Q: The target is an HdeA/HdeB family protein from Marivita: MIRTAFATCALVLSLASPTVAQNAAKEAECRKQGQIATNIMSERKSGSNARRAERRVIRSLPDDANNYEVAIPALVAWIYSLPEDQMTPEVSNALYQACLAQ

The starting nanobody, numbered sequentially along its chain, is: QVQLVESGGGLVQPGGSLRLSCAASGFTFNSYTMNWVRQPPGKGLEWVSGIMGLFYLATYADSVEGRFTIIRDNDKKMVYLQMTSLKTEDTAVYYCARERGGGLSPDVEDLDVEGQGTQVTVSS

A: All structures and effects discussed here come from computation, not from experiment.

Q: Is binding lost with Y56→H + D110→L in the binder?

A: No, it's predicted to be preserved. Histidine at position 56, in CDR2, rests against the target's loop residue Q102 just as tyrosine does. Position 110 makes no lasting contact as either aspartate or leucine. The starting design remains the reference, the best design so far.

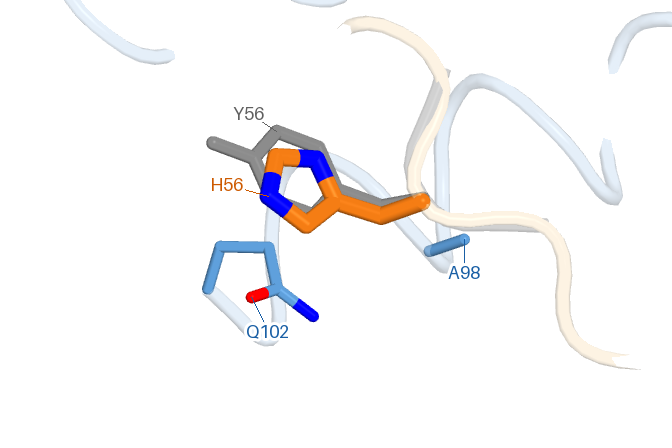
Y56→H is shown near target A98 and Q102, with the old side chain gray, the new one orange and target residues blue. In every panel, a dashed line is a polar contact in that particular model; a bond that most other predictions lack is treated as absent in the text.

Q: In your view, is I51→N + F55→Q a gain or a loss for binding?

A: A large predicted loss. In the reference, CDR2 residue F55 nestles among the target's helical residues Q33, I36, Y68, A71, L75 and L95, while binder I51 has no stable contact. The candidate cannot be placed reliably on the target. Polar glutamine probably suits that mostly hydrophobic pocket poorly, though I51→N may contribute.

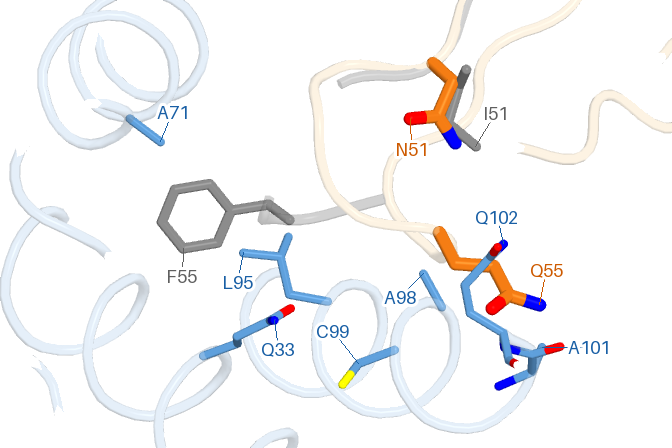
I51→N + F55→Q is laid onto the earlier design's pose, near target Q33, A71, L95 and Q102.

Q: If F55→L went into the binder, would the complex be more or less stable?

A: Much less stable, by prediction, and no convincing binding arrangement emerges. Leucine is hydrophobic too, so greasiness alone seems insufficient. The pocket probably needs the reach and flat shape of the phenyl ring.

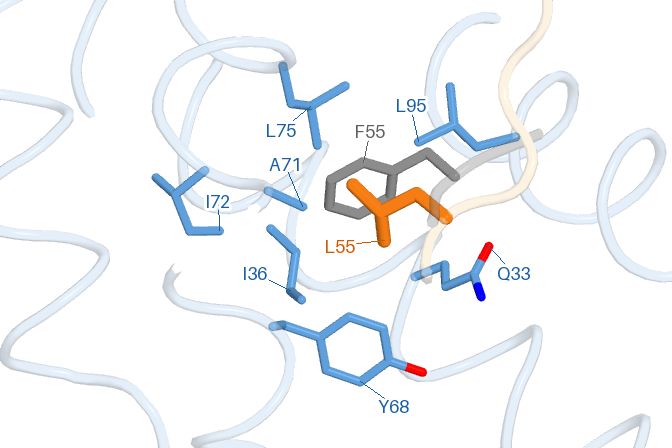
F55→L is shown among target Q33, I36, Y68, A71, L75 and L95.

Q: I'm deciding whether to order R100→P + L104→P. Does it bind better or worse than the reference?

A: Neither, it's expected to bind about the same, so the reference stays. Binder position 100 has no consistent contact before or after. At 104, proline leans on target W78 as leucine does, suggesting that either nonpolar side chain can supply this modest contact.

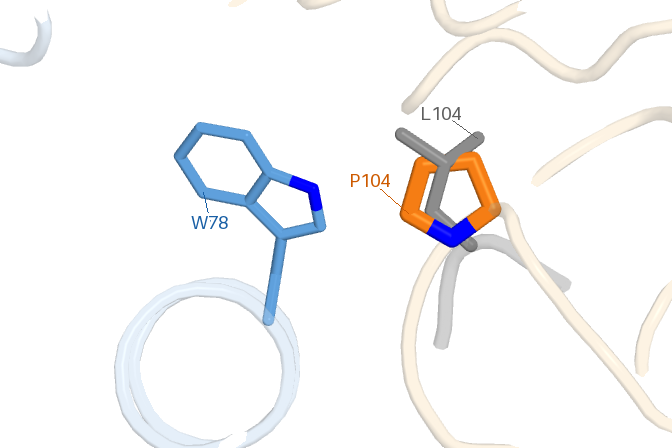
L104→P is shown beside target W78.

Q: Pick the word for binding with I51→H + F55→Y: stronger or weaker?

A: Weaker, in the prediction. The candidate's placement is uncertain, so its contacts can't be described. Tyrosine keeps the ring of binder F55 but adds a hydroxyl, which may be awkward to bury near target I36, L75 and L95. With position 51 changing too, the blame can't be assigned.

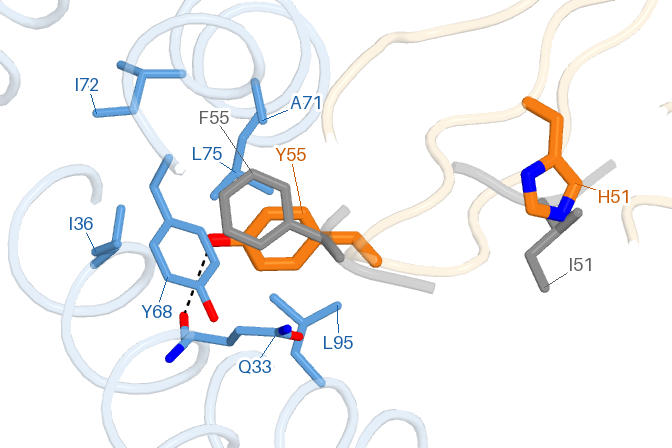
I51→H + F55→Y is shown with target Q33, I36, Y68, A71, L75 and L95.

Q: Is binding lost with M52→H + L54→V?

A: Yes, predicted binding declines sharply. In the reference's CDR2, M52 lies against target A74 and L75, while L54 touches target Y68 and A71 and makes a backbone hydrogen bond to Q33. The candidate has no dependable placement. Histidine is more polar and rigid than methionine, and valine is shorter than leucine, so either could spoil the fit.

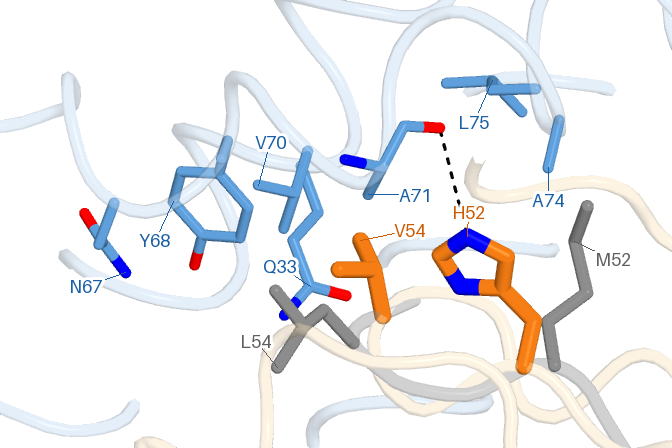
M52→H + L54→V is shown with target Q33, Y68, A71, A74 and L75.

Q: Would you call I51→Q + L104→F a gain or a loss?

A: Seemingly neither; it's computed to be a wash, and neither mutation is kept. Binder Q51 just grazes target Q102, where isoleucine has no regular contact. Binder F104 meets only target W78, as leucine does, so its aromatic ring reaches no new partner.

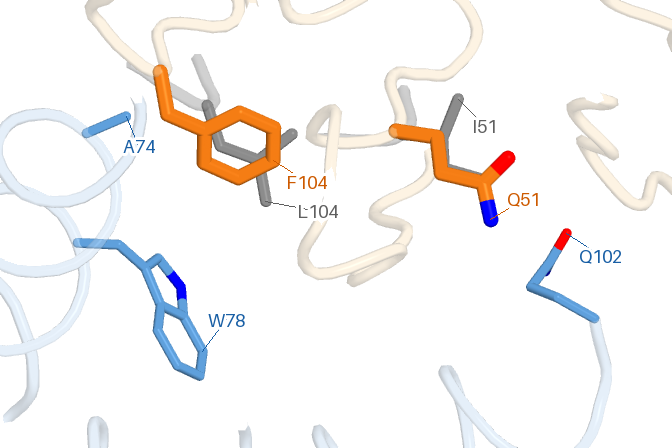
I51→Q + L104→F is shown with target A74, W78 and Q102.

Q: With Y56→D in the binder, would the complex be more or less stable?

A: Far less stable, as modelled. Tyrosine lies against target Q102, whereas the aspartate candidate finds no trustworthy position on the target. A short, charged side chain probably offers too little packing surface and is costly to pull out of water.

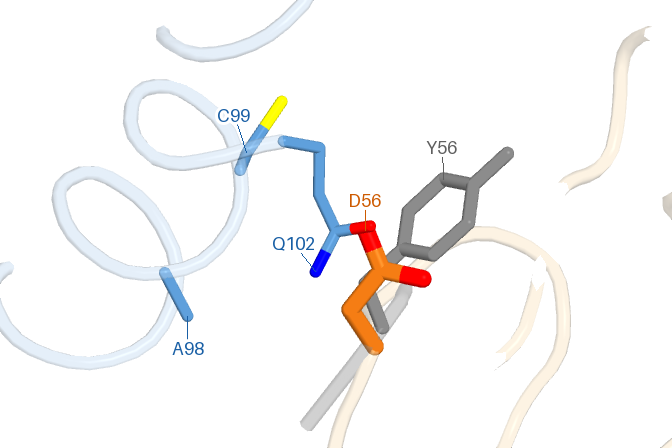
Y56→D is shown near target A98, C99 and Q102.

Q: Suppose I order L104→W. Does it bind better or worse than the reference?

A: Better; predicted binding improves greatly. Leucine reaches only target W78, but tryptophan spreads across A74, A77, W78 and S81, on successive turns of one helix face. Binder F55 also picks up target I72. The broad double ring seems to cover a surface that leucine, proline and phenylalanine cannot span. This candidate becomes the reference.

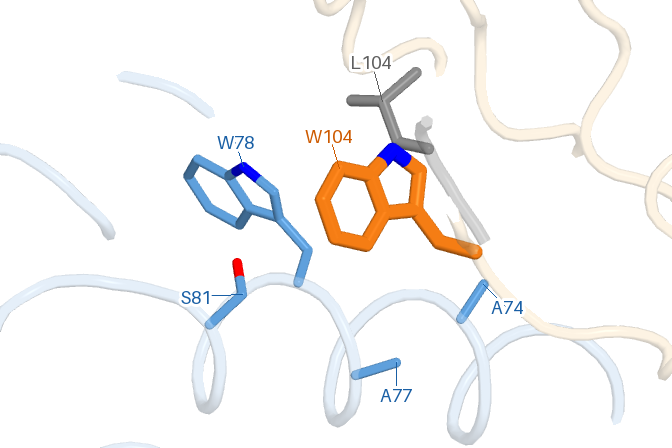
L104→W is shown against target A74, A77, W78 and S81.

Q: Which word fits binding with M52→Y: stronger or weaker?

A: Weaker, and by a wide predicted margin. Binder M52 now fits against target A74, L75 and W78, and with tyrosine there the complex has no reliable arrangement. A slim, flexible side chain may fit where a rigid ring cannot, which would also agree with the earlier histidine candidate.

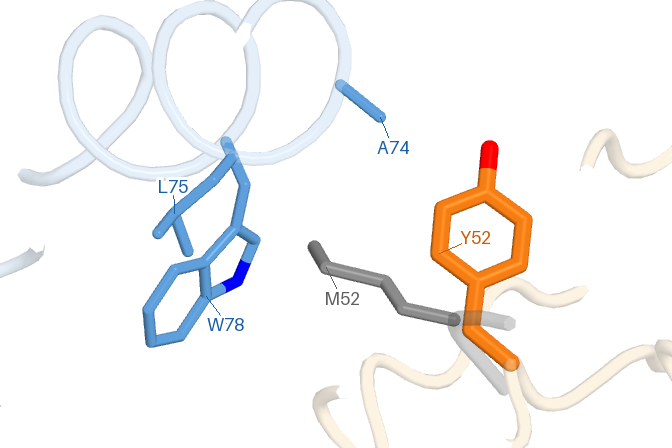
M52→Y is shown with target A74, L75 and W78.

Q: Is binding lost with Y56→L?

A: No, it's preserved in the prediction, and the reference is unchanged. Leucine keeps the contact with target Q102, so position 56 apparently needs no ring. Elsewhere, binder S31, F55 and L57 lose touch with target V70, I72 and L95, respectively, at no evident net cost.

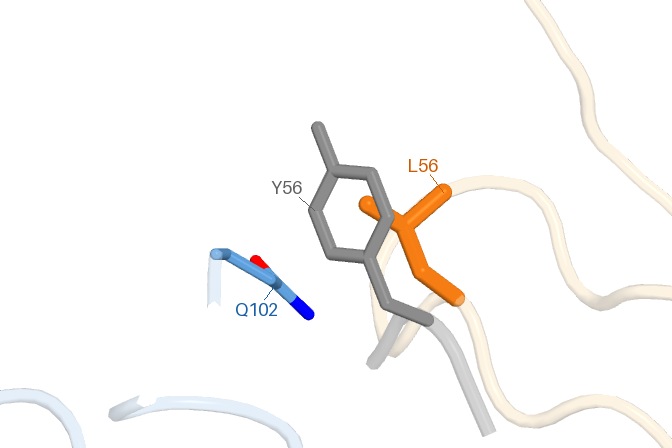
Y56→L is shown beside target Q102.

Q: Do you see F55→W + Y56→F as a gain or a loss?

A: A large loss, as computed. Binder W55 still occupies the pocket but no longer reaches target L95. Binder F56 keeps the contact with target Q102, and L54 gains a backbone hydrogen bond to target Q33. The larger ring at 55 may sit poorly, but the mutations aren't separated, and these small contact changes don't fully explain the drop.

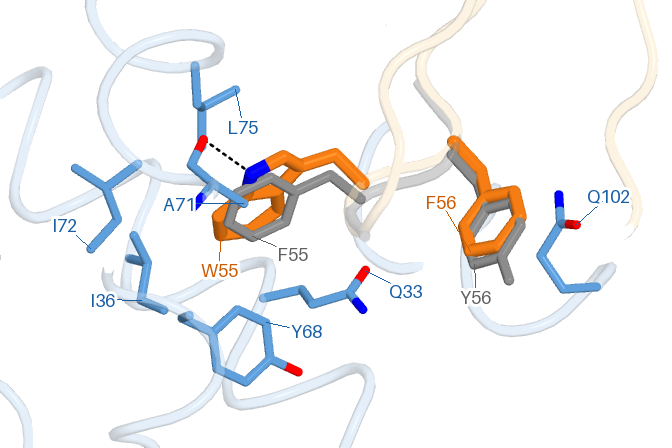
F55→W + Y56→F is shown with target Q33, I36, Y68, A71, L75 and Q102.

Q: If S105→T went in, would the complex be more or less stable?

A: About equally stable, by prediction, so the mutation isn't kept. Although it neighbors binder W104, position 105 makes no persistent contact as serine or threonine, and the extra methyl group appears to add nothing.

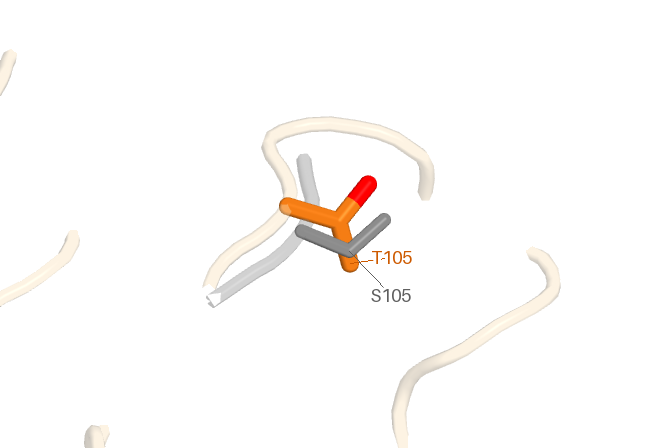
S105→T is shown with no target residue close enough to be drawn.

Q: I'm considering ordering L54→T + W104→M. Does it bind better or worse than the reference?

A: Worse; expected binding drops steeply. Binder T54 retains leucine's contacts with target Y68 and A71, but M104 only brushes target W78 and gives up A74, A77 and S81. Binder S31, M52 and F55 also lose target V70, A74 and I72, respectively. Removing the broad ring is the likelier cause, though threonine could share the blame.

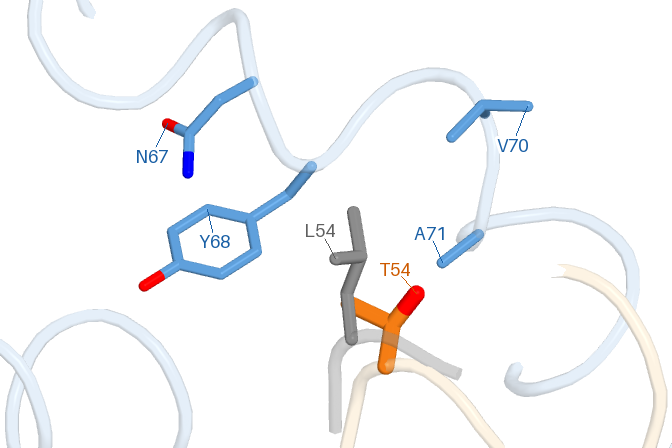
L54→T is shown with target N67, Y68, V70 and A71.

Q: Choose a word for binding with W104→P: stronger or weaker?

A: Much weaker, as predicted. Proline holds on to target W78 but cannot reach A74, A77 or S81. It looks harmless in the earlier candidate where it replaces leucine, probably because leucine has none of that wider coverage to lose.

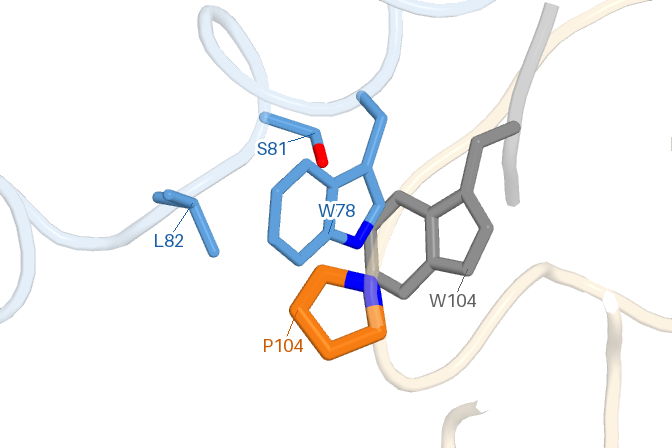
W104→P is shown with the old binder laid onto the new pose, near target W78, S81 and L82.

Q: Is binding lost with W104→L + D112→E?

A: Yes, modelled binding declines heavily. Back at leucine, position 104 touches only target W78, and binder F55 loses target I72. Position 112 has no stable contact either way. Binder L54 gains the backbone hydrogen bond to target Q33, but that apparently can't make up for the lost packing.

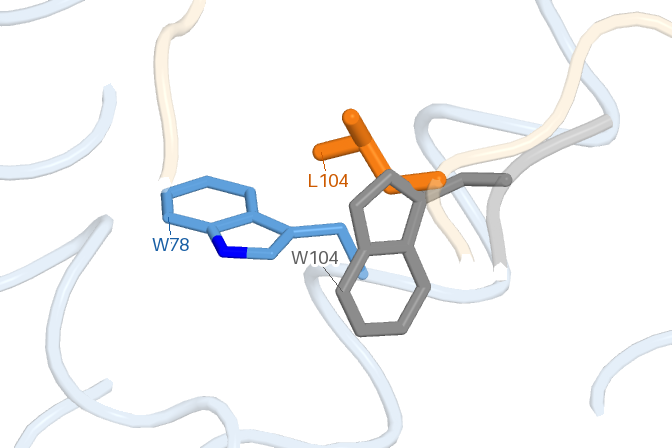
W104→L is shown with the old binder laid onto the new pose, beside target W78.

Q: Is Y56→F + D112→E a gain or a loss, in your view?

A: A predicted gain, and this candidate becomes the reference. Binder F56 lies against target Q102 as tyrosine does, E112 makes no lasting contact, and L54 loses target Y68. These contacts don't explain the improvement. One mutation removes a hydroxyl and the other lengthens an acidic side chain, but neither appears alone, so neither can take the credit.

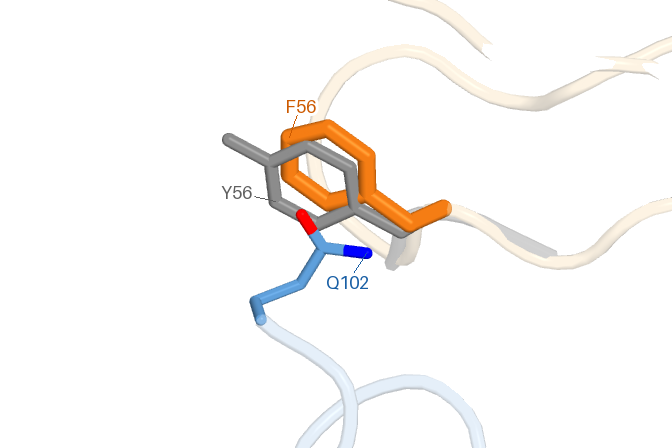
Y56→F is shown beside target Q102.

Q: If W104→M went into this reference, would the complex be more or less stable?

A: Far less stable, according to the prediction. Methionine merely skims target W78 and leaves A74, A77 and S81 uncovered. Binder L57 and T59 also lose target A94 and W78, respectively. Here the mutation stands alone, supporting the idea that a flexible hydrophobic chain can't replace tryptophan's broad face.

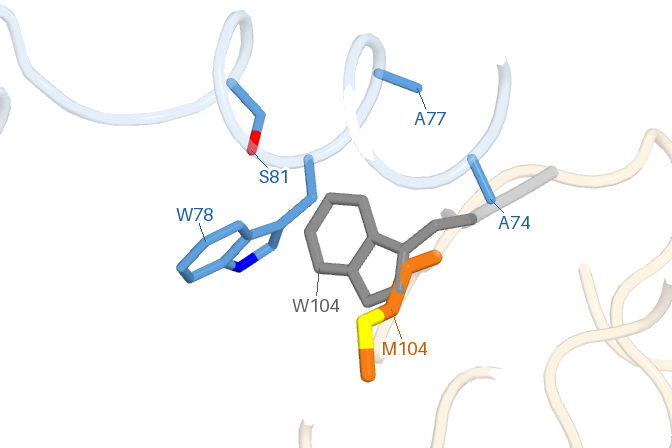
W104→M is shown with target A74, A77, W78 and S81.

Q: Which design comes out best overall?

A: The one carrying Y56→F + L104→W + D112→E, with a confidently modelled interface and far better predicted binding than the start. Its sequence is: QVQLVESGGGLVQPGGSLRLSCAASGFTFNSYTMNWVRQPPGKGLEWVSGIMGLFFLATYADSVEGRFTIIRDNDKKMVYLQMTSLKTEDTAVYYCARERGGGWSPDVEDLEVEGQGTQVTVSS

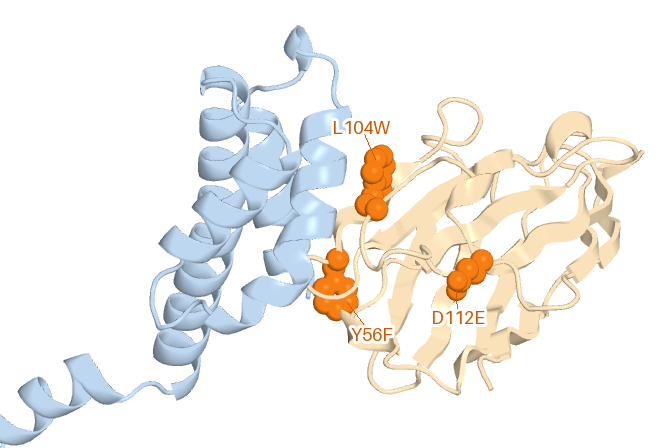
The whole final complex is shown with the target pale blue, the binder pale orange and the side chains from Y56→F + L104→W + D112→E as orange spheres.

Q: What does this target want from a binder?

A: The predictions favor closely fitted hydrophobic packing on its helices, built on two aromatic anchors. One is phenylalanine at binder position 55, in the pocket lined by target Q33, I36, Y68, A71, L75 and L95. The other is tryptophan at 104, lying across target A74, A77, W78 and S81.

Around them, the predictions favor flexible methionine at 52 and an uncharged side chain at 56 large enough to rest on target Q102, with phenylalanine doing best when paired with binder E112. Binder L54, L57 and T59 complete the interface, though no candidate isolates their contributions.

They argue against smaller side chains at 104, rings at 52 and aspartate at 56. Every candidate that replaces F55, whether with something smaller, larger or more polar, is also predicted to bind worse.